The starting design is a 65-residue minibinder that lays its second and third helices against the target, a gamma carbonic anhydrase family protein.

Target sequence: MRPTDTSVYLRELALRTLEGDLASLIPAGEMRGGILCGPDAAVEAGVRVVGNVAIGARSRTSTGCVLGPGAVIGEDCVLEANSHVIHSIVLDGCTVAEGERLLGVIRLPSGETI

Starting binder: SRRTLKEVKELKEKAEKKSKPSIFKSLFLKFMDEPIEEAEEQGTEEVSEVQDEAIEILANAVLKQ

The predicted pose of the binder on its target:
């Protein structure tokens, strides 16, 4: 199998949607400093955002995080301090560890990246 | 064995019936239109292997909650 091809395909779809139809990802979402946020999402001060980013309901991002371009973060996620999510999809219920860098991947609920 | 067009349409219908809004429901529904339209225009019965894997990932995110 070719997981890299599938990851590229999904990330490009997400990027197209972020650039062309951002509001459709979270219709009841609220824009906060370049991030389309779902209900009860928490974004701490000191989070850096590049381009359009979406964060699902109840997800939390901690100080020092770098998000985007092309970052789509699901519901109930925890992005710990100084983590990076760049051109990546984080599925629902994931944790991105302190200082962890997700660069061009899909983070699965199992903790695996592809 | 890749999903057939019929199976893909059935998954799309199941996802449409989920009332809970979510990022991946939105993304899944947008994604599904492309394979269906391409297959119908080209007369093919199955989605590509990459599309099939992508469908599996998104469907699990949407339907297994």

On the binder's second helix, Ile23 and Phe24 meet largely nonpolar target strands and loops, while Lys30 and Glu34 form salt bridges to target Asp21 and Arg16. The third helix runs along target Thr6, Tyr9 and Leu10. All structures and binding outcomes here are computed, and experiments would be needed to confirm them. Each round mutates the incumbent, the best binder so far, and is compared with it.

Problem. Ile57, on the binder's third helix, rests against target Leu10. How does methionine in place of Ile57 fare?

Solution. It ranks worse. Met57 reaches target Ile106 and Ile114 instead, and binder Lys20 loses its salt bridge to target Glu75. The longer side chain may shift how the binder sits.

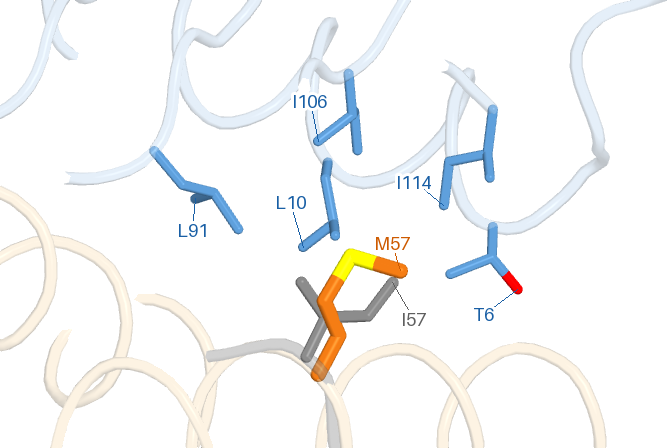
Methionine (orange) in place of Ile57 (gray), with target residues including Leu10, Ile106 and Ile114 in blue. Dashes in these pictures mark polar contacts in a single prediction; some don't hold up in repeat predictions, and the text doesn't count them.

Problem. Binder Ser26 hydrogen-bonds to the backbone of target Ser24 and Leu25, and Leu58 touches target Leu10. What comes of phenylalanine in place of Ser26 with valine in place of Leu58?

Solution. The pair scores below the incumbent and has no reliable placement. The ring may crowd the target, or valine may fall short of it.

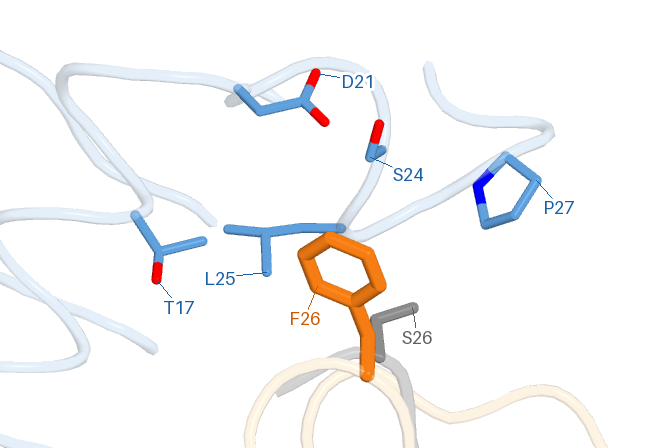
Phenylalanine in place of Ser26, near target Ser24 and Leu25.

Problem. Binder Ile23 nestles among target Ile26, Ala54, Ile55 and Gly56. What does lysine in place of Ile23 do?

Solution. It ranks far worse, with no dependable binding mode. Burying a charge in this nonpolar patch is probably costly.

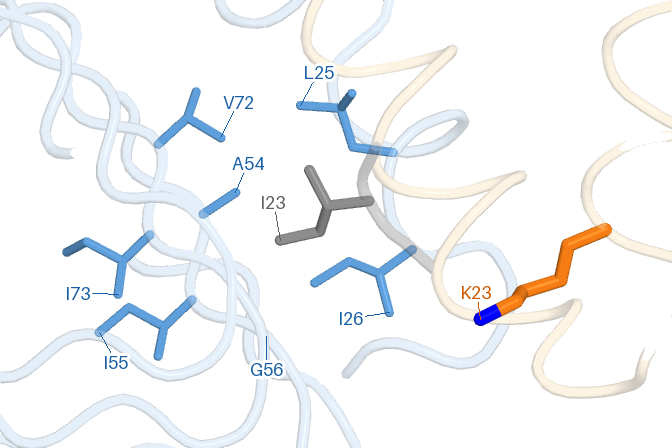
Lysine in place of Ile23, overlaid on the earlier pose beside target Ile26, Ala54 and Ile55.

Problem. Binder Phe24 covers target Val72, Gly74, Ile89, Leu91 and Asp92, while Leu27 meets target Leu25. How about lysine in place of Phe24 and glutamine in place of Leu27?

Solution. This scores far below the incumbent, and its position is uncertain. Both mutations bring polar groups to greasy surfaces, so either could be responsible.

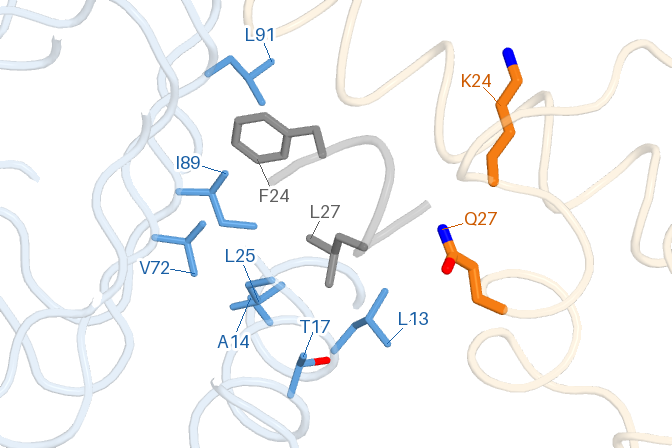
Lysine in place of Phe24 and glutamine in place of Leu27, overlaid on the earlier pose near target Leu25, Val72 and Ile89.

Problem. Binder Lys20, in a loop, pairs with target Glu75 but lies near the like-charged Arg58. Ile57 touches target Leu10. What follows from asparagine in place of Lys20 and glutamine in place of Ile57?

Solution. The variant ranks far worse and cannot be placed with confidence. Losing a salt bridge and a nonpolar contact plausibly outweighs any relief from repulsion.

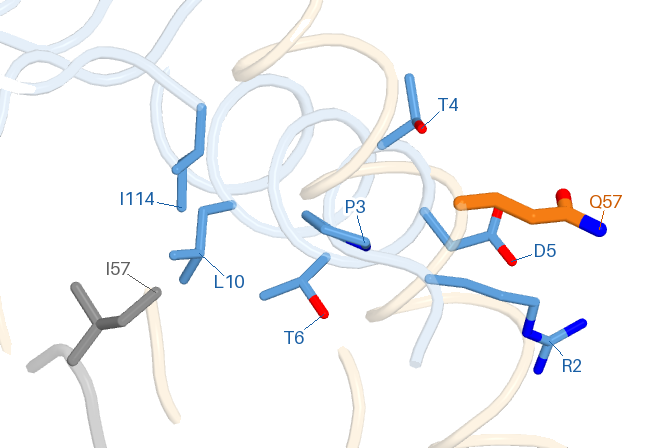
Glutamine in place of Ile57, overlaid on the earlier pose near target Thr6 and Leu10.

Problem. Binder Lys30 touches target Thr17 and pairs with Asp21, while binder Glu34 pairs with target Arg16. Where does glutamate in place of Lys30, with isoleucine in place of Glu34, rank?

Solution. It ranks worse, without a trustworthy pose. Neither replacement can form the original salt bridge, and Glu30 may repel target Asp21.

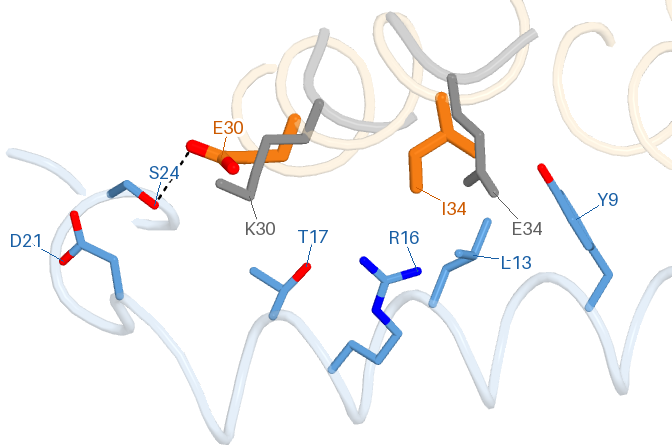
Glutamate in place of Lys30 and isoleucine in place of Glu34, near target Arg16 and Asp21.

Problem. Binder Ile23 still sits against target Ile26, Ala54, Ile55 and Gly56. What is the effect of alanine in place of Ile23?

Solution. It scores below the incumbent. Ala23 only grazes target Leu25 and Ile26, and binder Lys20 loses its salt bridge. A methyl group seems too small for the space.

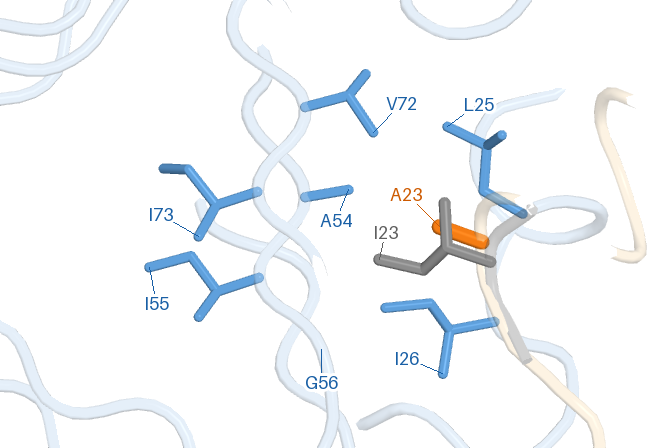
Alanine in place of Ile23, near target Leu25, Ile26 and Ala54.

Problem. Ala61, on the binder's third helix, just brushes target Leu91 and Asp92. What happens with valine in place of Ala61?

Solution. It ranks better and becomes the incumbent. Val61 sits firmly against target Leu91, its extra methyl groups probably closing a small gap.

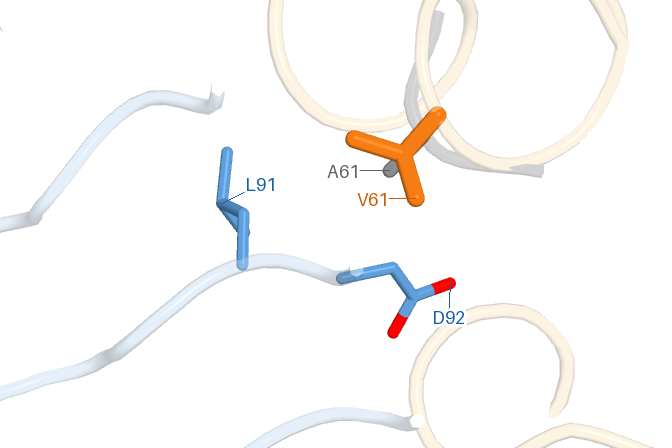
Valine in place of Ala61, beside target Leu91 and Asp92.

Problem. In this incumbent, Phe31 lies on target Leu10 and Leu13, and Ile57 also meets that Leu10. How does arginine in place of Phe31 fare alongside valine in place of Ile57?

Solution. The combination ranks far worse, with no settled placement. A charge facing leucines is a likely cause, though the shorter valine may contribute.

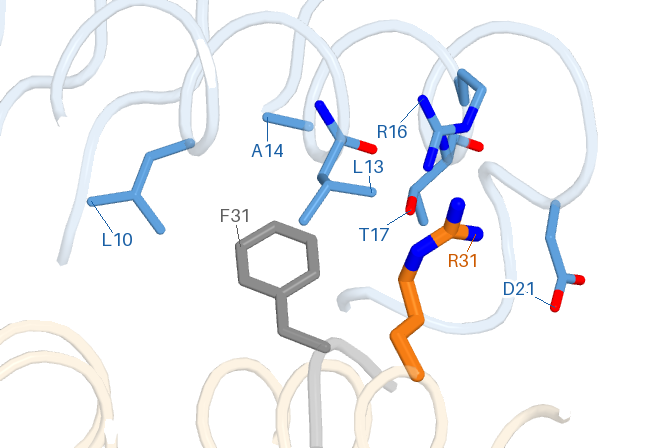
Arginine in place of Phe31, overlaid on the earlier pose near target Leu10 and Leu13.

Problem. Binder Ile23 now contacts target Leu25, Ile26, Ala54 and Val72, and Lys30 meets target Thr17 and Asp21. What about tyrosine in place of Ile23 and histidine in place of Lys30?

Solution. Together they score below the incumbent. Tyr23 keeps those neighbours except Ala54, while His30 finds no lasting partner. Binder Lys20, Ser26 and Leu27 also lose interactions, suggesting a disturbed fit that either mutation could cause.

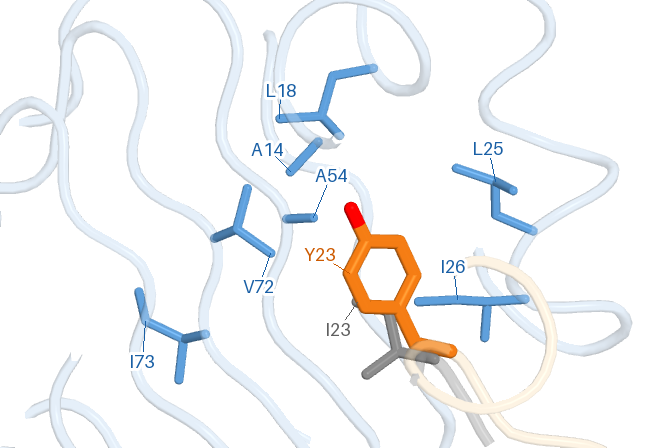
Tyrosine in place of Ile23, among target Leu25, Ile26 and Val72.

Problem. Binder Lys30 pairs with target Asp21, and Glu49, on the third helix, touches target Met1. What results from proline in place of both Lys30 and Glu49?

Solution. The design ranks far worse, and its pose is unresolved. Proline lacks the backbone hydrogen that helices rely on, so distortion may compound the loss of the charge pair.

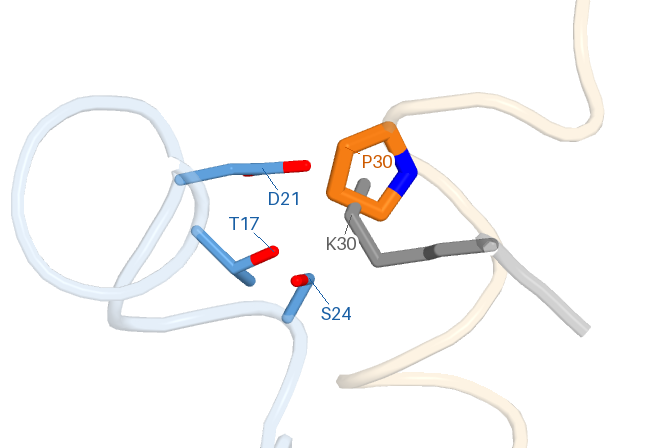
Proline in place of Lys30, overlaid on the earlier pose near target Thr17 and Asp21.

Problem. Binder Leu27 contacts target Thr17 and Leu25, while Glu49 touches target Met1. How does methionine in place of Leu27, with glutamine in place of Glu49, compare?

Solution. It ranks about level, so the incumbent stays. Met27 meets target Leu13, Ala14 and Thr17, and binder Pro21 picks up target Pro27. However, Gln49 has no steady partner and binder Lys30 loses its contacts, so gains and losses may cancel.

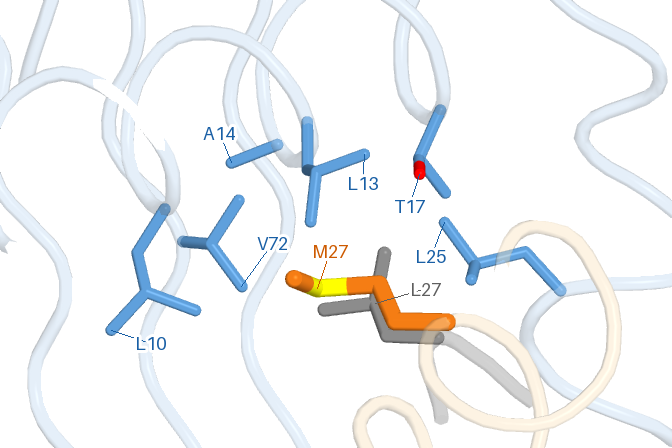
Methionine in place of Leu27, near target Leu13, Ala14 and Thr17.

Problem. Binder Glu53 touches target Met1 and hydrogen-bonds to Thr6, while Leu58 rests on target Leu10. What do glycine in place of Glu53 and valine in place of Leu58 do?

Solution. They score far below the incumbent, leaving the placement in doubt. Glycine gives up the side-chain hydrogen bond and may loosen the helix, though valine's share is unknown.

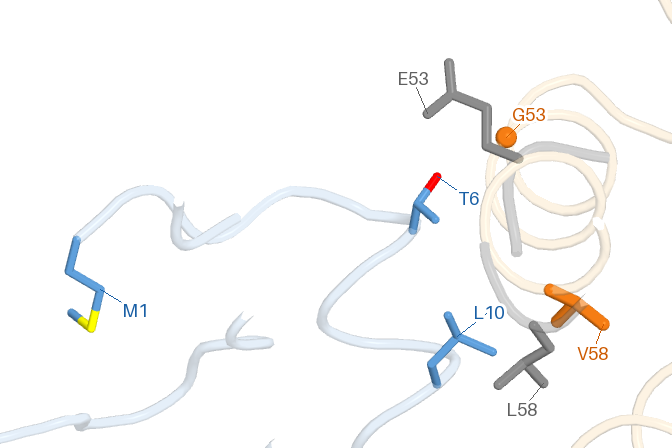
Glycine in place of Glu53 and valine in place of Leu58, near target Met1, Thr6 and Leu10.

Problem. Binder Ser26 touches target Leu25 and bonds to the backbone of Ser24, while Val61 meets target Leu91. How do leucine in place of Ser26 and phenylalanine in place of Val61 fare?

Solution. The result ranks far worse. Leu26 keeps target Leu25 without the hydrogen bond, Phe61 reaches target Leu91 and Pro109, and binder Lys20 loses its salt bridge. The added bulk may displace the binder, but the contacts hardly explain so large a drop.

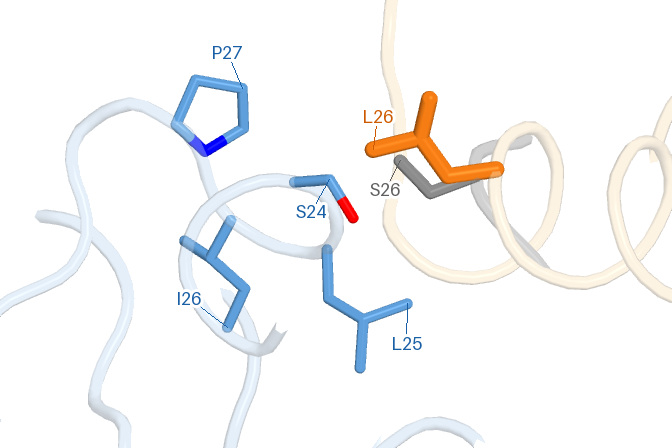
Leucine in place of Ser26, beside target Ser24 and Leu25.

Problem. Binder Ser26 still bonds to target Ser24, and Phe31 lies on target Leu10 and Leu13. What comes of valine in place of Ser26 and leucine in place of Phe31?

Solution. The pair scores above the incumbent and is carried forward. Val26 fits against target Ser24 and Leu25, and Leu31 against target Tyr9 and Leu13, although binder Ile23 leaves target Val72. The serine's hydrogen bond appears dispensable, but neither mutation can be credited alone.

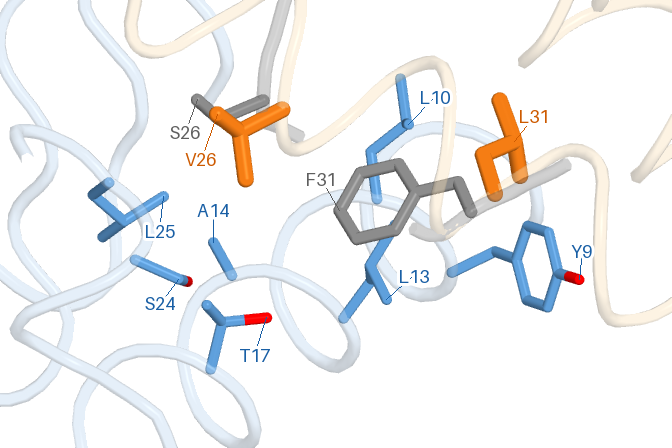
Leucine in place of Phe31 and valine in place of Ser26, near target Tyr9, Leu13, Ser24 and Leu25.

Problem. Binder Ile23 now touches target Leu25, Ile26 and Ala54, and Val50, on the third helix, meets target Asp5 and Tyr9. What about tyrosine in place of Ile23 with phenylalanine in place of Val50?

Solution. This ranks far worse. Tyr23 hydrogen-bonds to the backbone of target Ala14 and Leu25 but leaves Ala54, and Phe50 keeps only target Asp5. Binder Leu27 slides from target Thr17 and Leu25 to Leu13, suggesting that one or both rings force a poorer fit.

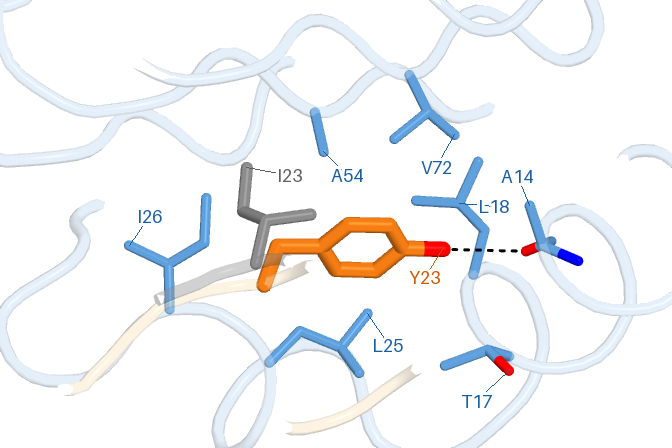
Tyrosine in place of Ile23, near target Ala14, Thr17 and Leu25.

Problem. Binder Ile23 has those same neighbours, and Gln51 touches target Tyr9. Where does methionine in place of Ile23, with tryptophan in place of Gln51, rank?

Solution. It ranks better and takes over as incumbent. Met23 adds target Ile55, Val72 and Ile73, while Trp51 spans target Arg2, Pro3 and Tyr9. Binder Glu34 bonds to the backbone of target Met1, and binder Glu38 pairs with target Arg2, though Leu31 and Val50 give up some contacts. A better-filled patch, a held target N-terminus, or both may explain the gain.

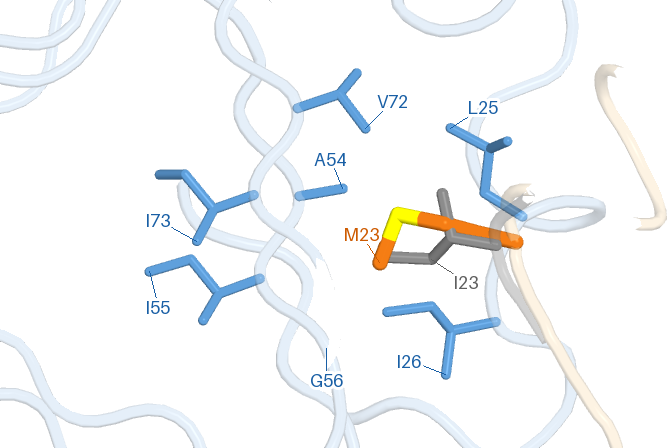
Methionine in place of Ile23, among target Ile26, Ala54, Ile55, Val72 and Ile73.

Problem. Binder Val50 now rests on target Pro3, and Trp51 covers target Arg2, Pro3 and Tyr9. What follows from threonine in place of Val50 and glutamine in place of Trp51?

Solution. The variant scores below the incumbent. Thr50 meets target Asp5 and Tyr9, Gln51 keeps only Tyr9, and binder Glu34 and Glu38 lose their links to target Met1 and Arg2. The more polar pair seems to release the target's N-terminus.

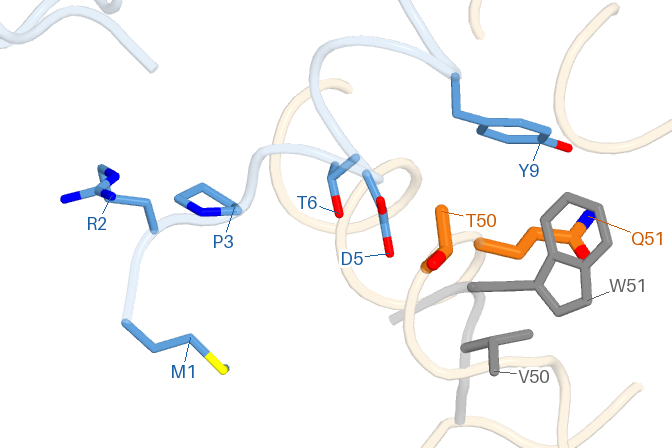
Glutamine in place of Trp51 and threonine in place of Val50, near target Arg2, Pro3 and Tyr9.

Problem. Binder Val50 still lies against target Pro3. How does threonine in place of Val50 fare by itself?

Solution. It ranks far worse, with no credible pose. Trading a methyl for a hydroxyl may spoil the nonpolar contact. Threonine does less badly alongside Gln51, so the cost appears to depend on its neighbour.

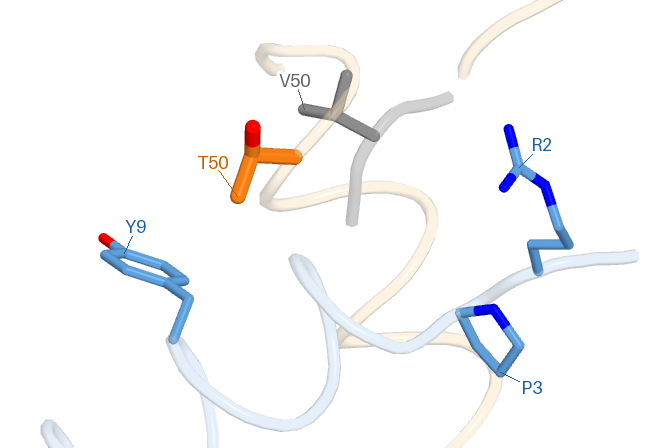
Threonine in place of Val50, near target Arg2, Pro3 and Tyr9.

The best design overall carries Met23, Val26, Leu31, Trp51 and Val61. It ranks far better than the start, and its interface is predicted with confidence.

Final binder: SRRTLKEVKELKEKAEKKSKPSMFKVLFLKLMDEPIEEAEEQGTEEVSEVWDEAIEILANVVLKQ

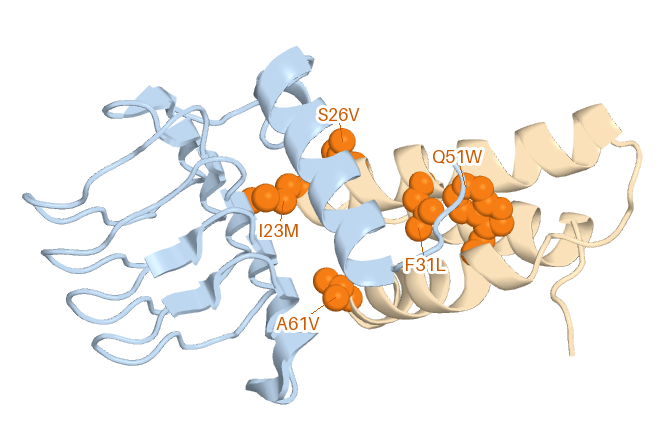
The final complex, with the target pale blue, the binder pale orange and side chains that differ from the start as orange spheres.

For this target, the predictions favor a nonpolar core with carefully sized side chains. Binder position 23 suits a long, flexible, uncharged residue reaching target Ala54, Ile55 and Val72. Lysine and alanine rank worse there, as do both pairs containing tyrosine. Valine improves on alanine at binder position 61, against target Leu91. Isoleucine is preferred to methionine at 57, against target Leu10, and valine to threonine at 50, against target Pro3.

Evidence from paired mutations is less certain. It supports keeping binder Phe24 over target Val72 and Ile89, nonpolar residues at binder positions 27, 31 and 58, compact valine at 26, and tryptophan at 51 beside the target's N-terminus. Around this core, the favored design pairs binder Lys20, Lys30 and Glu38 with target Glu75, Asp21 and Arg2, and hydrogen-bonds binder Glu53 to target Thr6.

The predictions weigh against charges on the nonpolar patches, proline or glycine in the contacting helices, and large rings at binder positions 26, 50 and 61, although most of these changes are tested only in combination.